# Nanobody variants against a FeoA-like domain

The target is a bacterial ferrous iron transporter FeoA-like domain-containing protein: MVLSKIDKGKEVTLRNIMGGRGIRSRLYSMGLIPGVKFTVLNENSSGPVMISLKDSRLAIGRGMAQKIVVD

The starting binder is a nanobody (VHH): EVQLVESGGGLVQPGRSLTLSCAASGFTVSDREMTWYRQAPGKQRELVAFIVRDVTGYADSVKGRFTISRDNAKNSIYLQMNSLRPEDTALYYCAAQEIIYAGGPPPEKYWGQGTQVTVSS

Predicted starting complex, target first:
């Protein structure tokens, strides 16, 4: 399932990032690597997906959230 | 010139309430992650509450007792602190940080000077 479809409050595990090597590398350096767990913080809306990753809040644009596969 | 000015601290008895204010200038509070931190003597600084876009969150130790809020017209954030306990005694800081976007640049962070809250009989 893609991140853009996950409901508020759900903890998910990153499976894959669909996209070019550059963006995947940048997301990996922020800790978005396969196997990492994180929680969706906001309602499914038109704005970015807000997540809690470790002790940080991260905004993920809706277009990019459609390319992030979680389970 | 970014500035954050905290106010509202003081000496109060256990069980009482205080409201902290943080007035911002040089940026718009609704465009940032705004956070209250506190640091007690001999301890590391800890996150108390944050507000970013439509999301708020709290440290477990204050959940249910403290409420963060934002007033865009006054370009300020607040921390309502109810049922204060001696362990809430600390220097409270307001901080502002650019929202961290996935794939975006590292953010700059700004701090206020802090306001002291002392909870004692």
């Amino acid at each position: 399932m893609v991140l853009s479809k996950i409901d508020k409050g759900k903890e998910v595990t990153l499976r894959n990032i669909m996209g070019g090597r550059g963006i995947r590398s940048r997301l990996y350096s922020m800790g978005l690597i396969p196997g990492v767990k994180f929680t969706v913080l906001n309602e499914n809306s038109s704005g970015p997906v807000m997540i809690s990753l470790k002790d940080s809040r991260l905004a993920i644009g809706r277009g990019m959230a459609q390319k992030i596969v979680v389970d | 010139e970014v500035q954050l000015v905290e106010s509202g601290g003081g000496l109060v008895q256990p069980g009482r309430s205080l409201t902290l204010s943080c007035a911002a200038s040089g940026f718009t509070v609704s465009d940032r992650e705004m956070t209250w931190y506190r640091q007690a003597p001999g301890k590391q600084r800890e996150l108390v509450a944050f507000i970013v876009r439509d999301v708020t969150g709290y440290a477990d130790s204050v959940k249910g007792r403290f409420t963060i809020s934002r007033d865009n017209a006054k370009n300020s954030i607040y921390l309502q602190m109810n049922s204060l306990r001696p362990e809430d005694t600390a220097l409270y800081y307001c901080a502002a940080q650019e929202i961290i976007y996935a794939g975006g640049p590292p953010p700059e962070k700004y701090w206020g000077q802090g306001t002291q809250v002392t909870v004692s009989s």

The site on the target comprises R26, L27, M30 and M64 in helices, M50 and R57 to I60 in strands, and L41, N42, G47, P48 and G61 in loops. Numbering is sequential along each chain and follows no antibody scheme.

All structures and outcomes here are computed predictions, with no experiment behind them. Each trial makes replacements in the binder and is compared with the parent sequence, the best design up to that point.

## The target strands and their neighbours

In trial 1, F50L+A102Y comes out far behind in the prediction. In the parent sequence, F50 in CDR2 rests against target R57, while A102 in CDR3 forms a backbone hydrogen bond with target A59 and touches I60. The variant has no reliable pose. Tyrosine may crowd the backbone pairing, but its effect cannot be separated from that of the leucine.

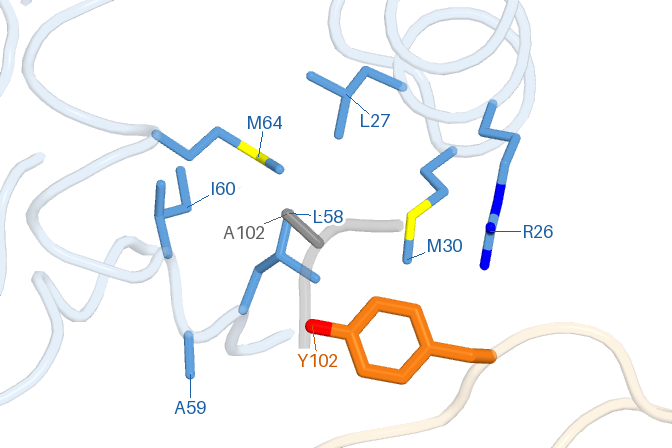
A102Y laid onto the parent pose near target A59, I60 and M64, with the old side chain gray, the new one orange and target residues blue. Here and below, any dashes link polar atoms that lie close in one sampled model; the discussion ignores those that don't recur across predictions.

V55I, in trial 2, finishes level with the parent sequence and is not kept. Both side chains at this CDR2 position meet target L41, N42 and M50, so the extra carbon finds no new partner.

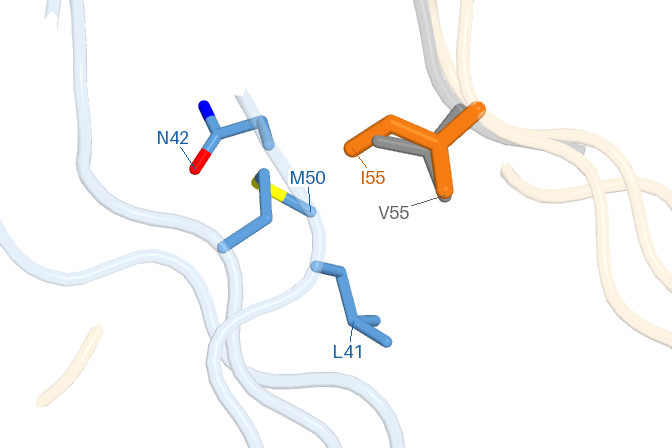
V55I beside target L41, N42 and M50.

Trial 3, E33D+I100P, also ties and is set aside. In CDR1, the shorter D33 keeps the salt bridge to target R57 but no longer packs against it. P100 in CDR3 retains the contact with target L58 and the backbone bond to A59, and also reaches R57. Binder T35 gains a hydrogen bond to R57 while binder R53 leaves target P48, so gains and losses may cancel.

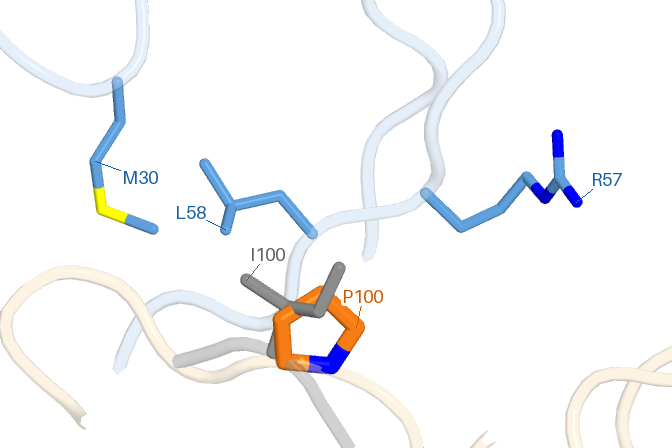
I100P with target M30, R57 and L58.

The prediction puts trial 4, I99V+G103T, behind. In the parent CDR3, I99 only grazes target A59, and the backbone of G103 hydrogen-bonds to target R26. The variant cannot be placed with confidence. A branched threonine may restrict a turn that glycine allows, although V99 could also contribute.

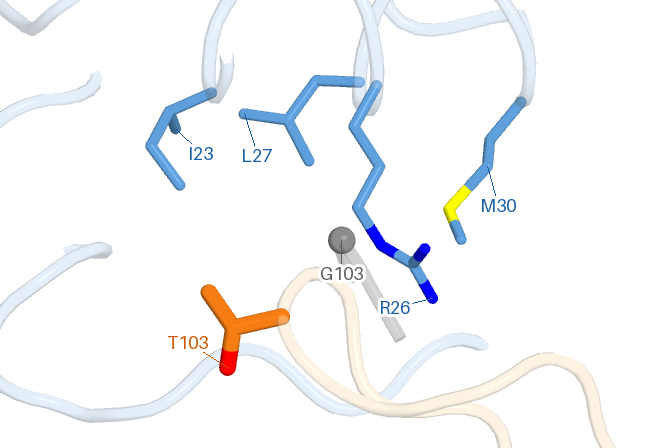
G103T near target R26, L27 and M30.

## Around target P48 and M50

Y101S falls far behind in trial 5. The ring of binder Y101 lies against target P48 and A59, and with serine no dependable pose emerges. A small polar side chain probably leaves this nonpolar patch uncovered.

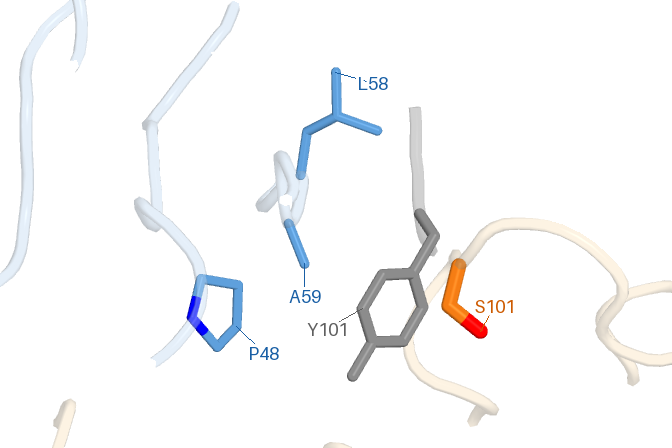
Y101S laid onto the parent pose beside target P48, L58 and A59.

Trial 6 combines V55W+G103I and comes out behind. The parent sequence sets V55 against target L41, N42 and M50 and bonds G103 to target R26, whereas the variant's placement is uncertain. Either larger side chain could be hard to accommodate.

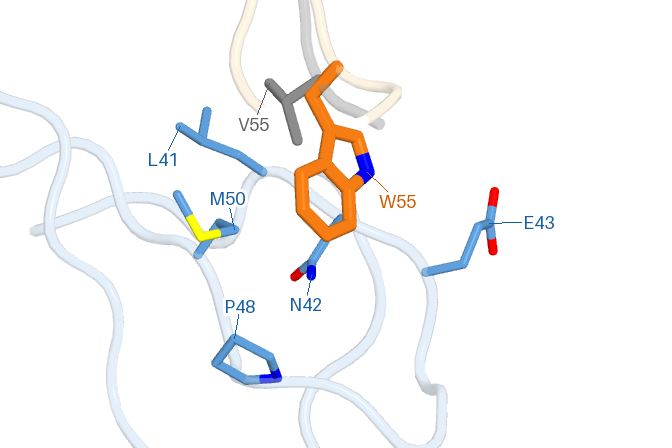
V55W laid onto the parent pose near target L41, N42 and M50.

In trial 7, Y101W comes out ahead in the prediction and joins the parent sequence. Tryptophan meets the same target residues as tyrosine, P48 and A59. Its broader ring probably covers them more fully, which also fits the loss seen with serine.

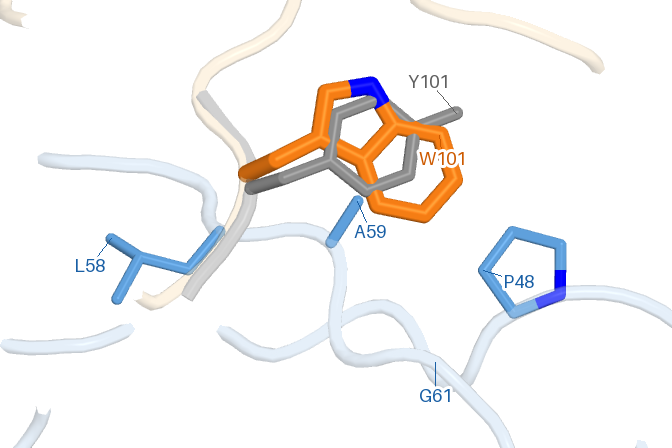
Y101W with target P48, A59 and G61.

W101M+G103W lands far behind in trial 8, without a trustworthy pose. It removes the ring that covers target P48 and A59 and enlarges G103, which in this parent only brushes target R26, L27 and M30. Lost aromatic packing and crowding are both plausible causes.

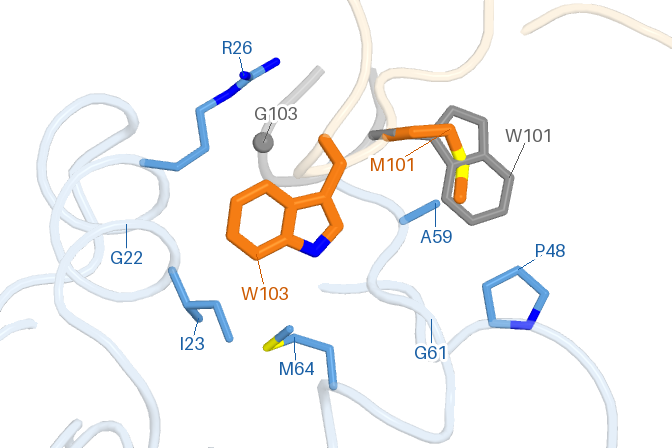
W101M+G103W among target R26, P48, A59 and M64.

With E33S+R53S, trial 9 also ends far behind. Binder E33 forms a salt bridge with target R57, and binder R53 in CDR2 leans on target P48. Short, uncharged serines are unlikely to do either job, though no reliable pose is available to show what remains.

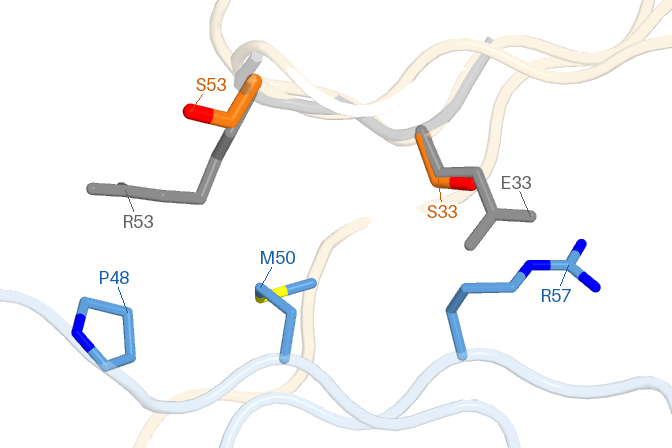
E33S+R53S laid onto the parent pose with target P48, M50 and R57.

Trial 10, V55I+I100H, comes out far ahead, and both replacements are carried forward. In this parent V55 touches target L41 and M50, and I55 adds N42. H100 keeps the contact with target L58 and the backbone bond to A59, and extends to M30, whose sulfur-containing side chain can pack well against a ring. The earlier tie for V55I points toward histidine as the main contributor, but that trial had a different parent.

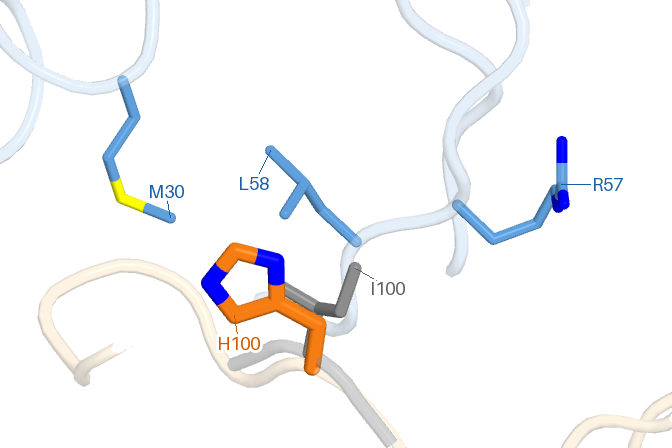
I100H beside target M30, R57 and L58.

The prediction places V52W+G103F far behind in trial 11. Binder V52 in CDR2 touches target M50, and W52 adds P48. F103 lies against target R26, L27 and M64 with a backbone hydrogen bond to R26, and binder I99 now reaches M50. These added contacts do not explain the result.

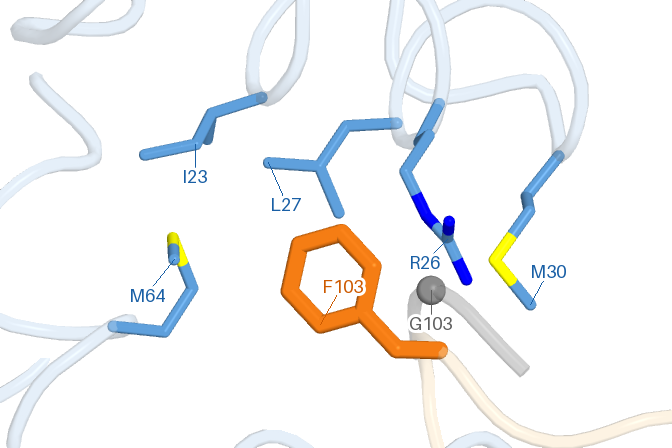
G103F among target R26, L27, M30 and M64.

## Target R57 and the helical edge

In trial 12, E33R+F50Y drops far behind. In the parent sequence, E33 pairs with target R57 and F50 contacts target L41 and R57; the variant has no convincing pose. Arginine would turn that attraction into repulsion, a likely cause, although the tyrosine hydroxyl is not tested separately.

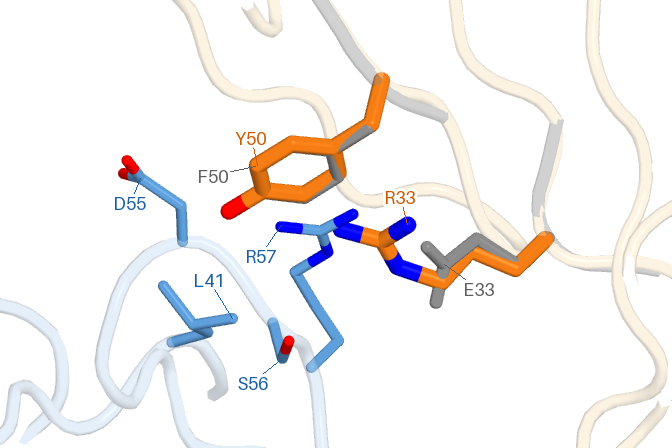
E33R+F50Y laid onto the parent pose near target L41 and R57.

F50L alone comes out behind in trial 13. Leucine still touches target R57 but loses L41. The phenyl ring probably spans the two better, and offers a flat face of the kind that suits arginine.

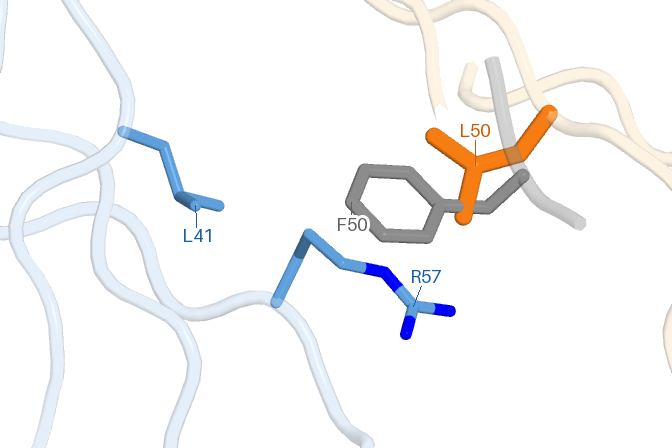
F50L with target L41 and R57.

Trial 14, T35E+G104Q, moves ahead in the prediction and becomes the parent sequence. T35 in CDR1 hardly reaches target R57, whereas E35 forms a salt bridge with it alongside binder E33. Position 104 in CDR3 only skims target M30, before and after. The new charge pair is the likelier explanation, though neither replacement is isolated.

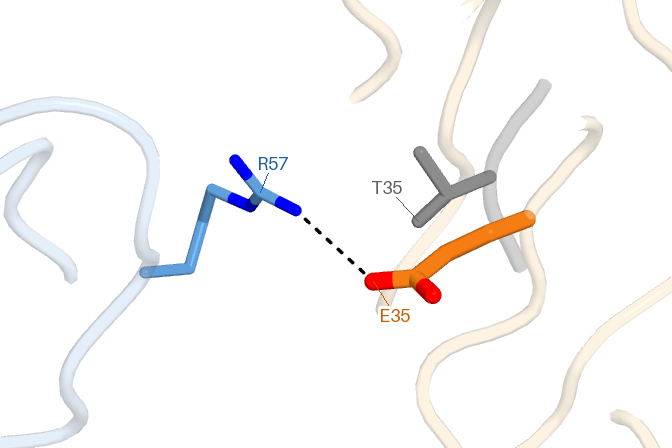
T35E beside target R57.

R53V+G103Q leaves trial 15 far behind. Binder R53 lies against target P48 and M50, while the shorter valine holds no lasting contact. Q103 trades glycine's light touch on target R26, L27 and M30 for packing against M64. The cost could come from the lost CDR2 contacts, a less flexible CDR3, or both.

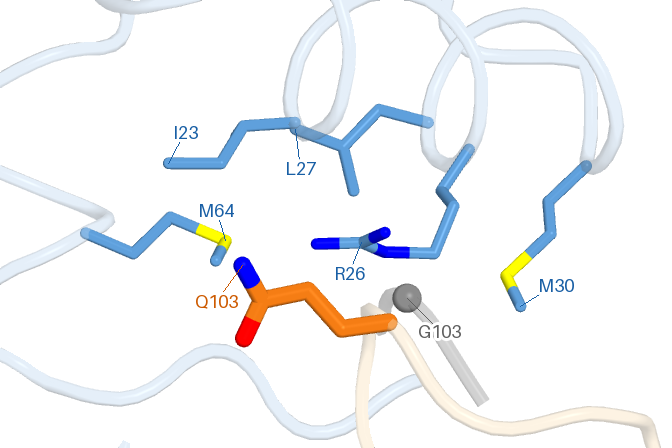
G103Q near target R26, L27, M30 and M64.

In trial 16, E33S by itself comes out far behind. Serine loses the salt bridge and scarcely contacts target R57. Binder K109 ends up near R57, a like charge, and binder R53 loses target M50. New contacts from binder F50 to target L41 and from binder A102 to target L58 do not compensate, and E35 apparently cannot stand in for E33.

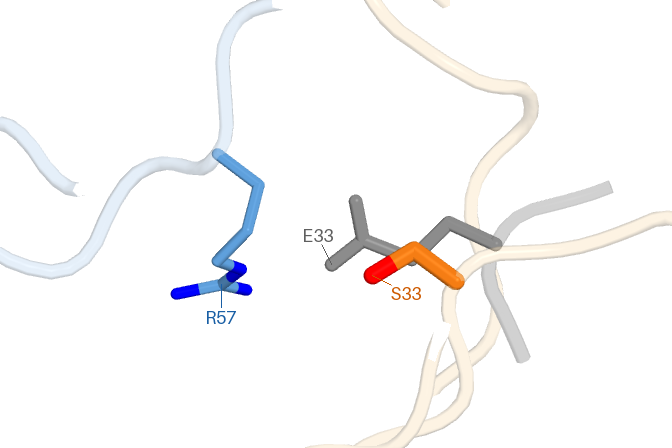
E33S beside target R57.

## The whole interface

The best design is the one from trial 14, which carries T35E+V55I+I100H+Y101W+G104Q. It comes out far ahead of the starting binder, with a confidently predicted interface.

Its sequence is: EVQLVESGGGLVQPGRSLTLSCAASGFTVSDREMEWYRQAPGKQRELVAFIVRDITGYADSVKGRFTISRDNAKNSIYLQMNSLRPEDTALYYCAAQEIHWAGQPPPEKYWGQGTQVTVSS

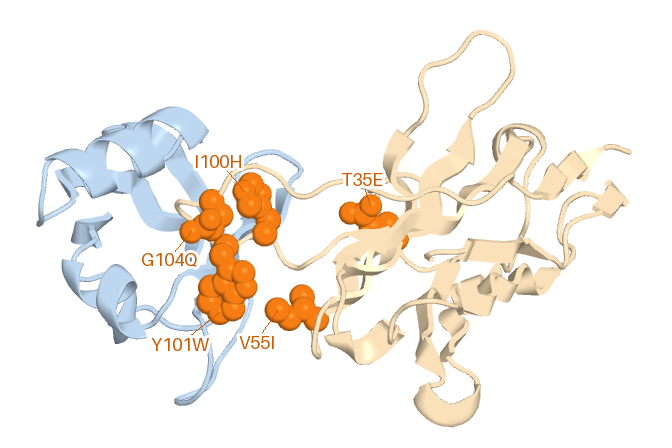
The whole final complex, with the target pale blue, the binder pale orange and side chains that differ from the start as orange spheres.

Around target R57, the predictions favor glutamates at binder positions 33 and 35 and phenylalanine at 50. Aspartate at 33 also preserves the salt bridge. Across target L41, N42, P48 and M50, they favor the modest nonpolar side chains of binder V52 and I55 and the long side chain of R53. In CDR3, the backbones of positions 100 and 102 pair with target A59, while histidine at 100 reaches target M30 and L58, and a broad aromatic ring at 101, preferably tryptophan, covers target P48 and A59.

The predictions argue against removing the negative charge at binder position 33 or the rings at 50 and 101. They also favor keeping A102 small and G103 as glycine, with less certainty: every variant at these positions falls behind, but each carries a second replacement. Extra bulk is best treated with caution, since a variant can touch more of this target and still fare much worse.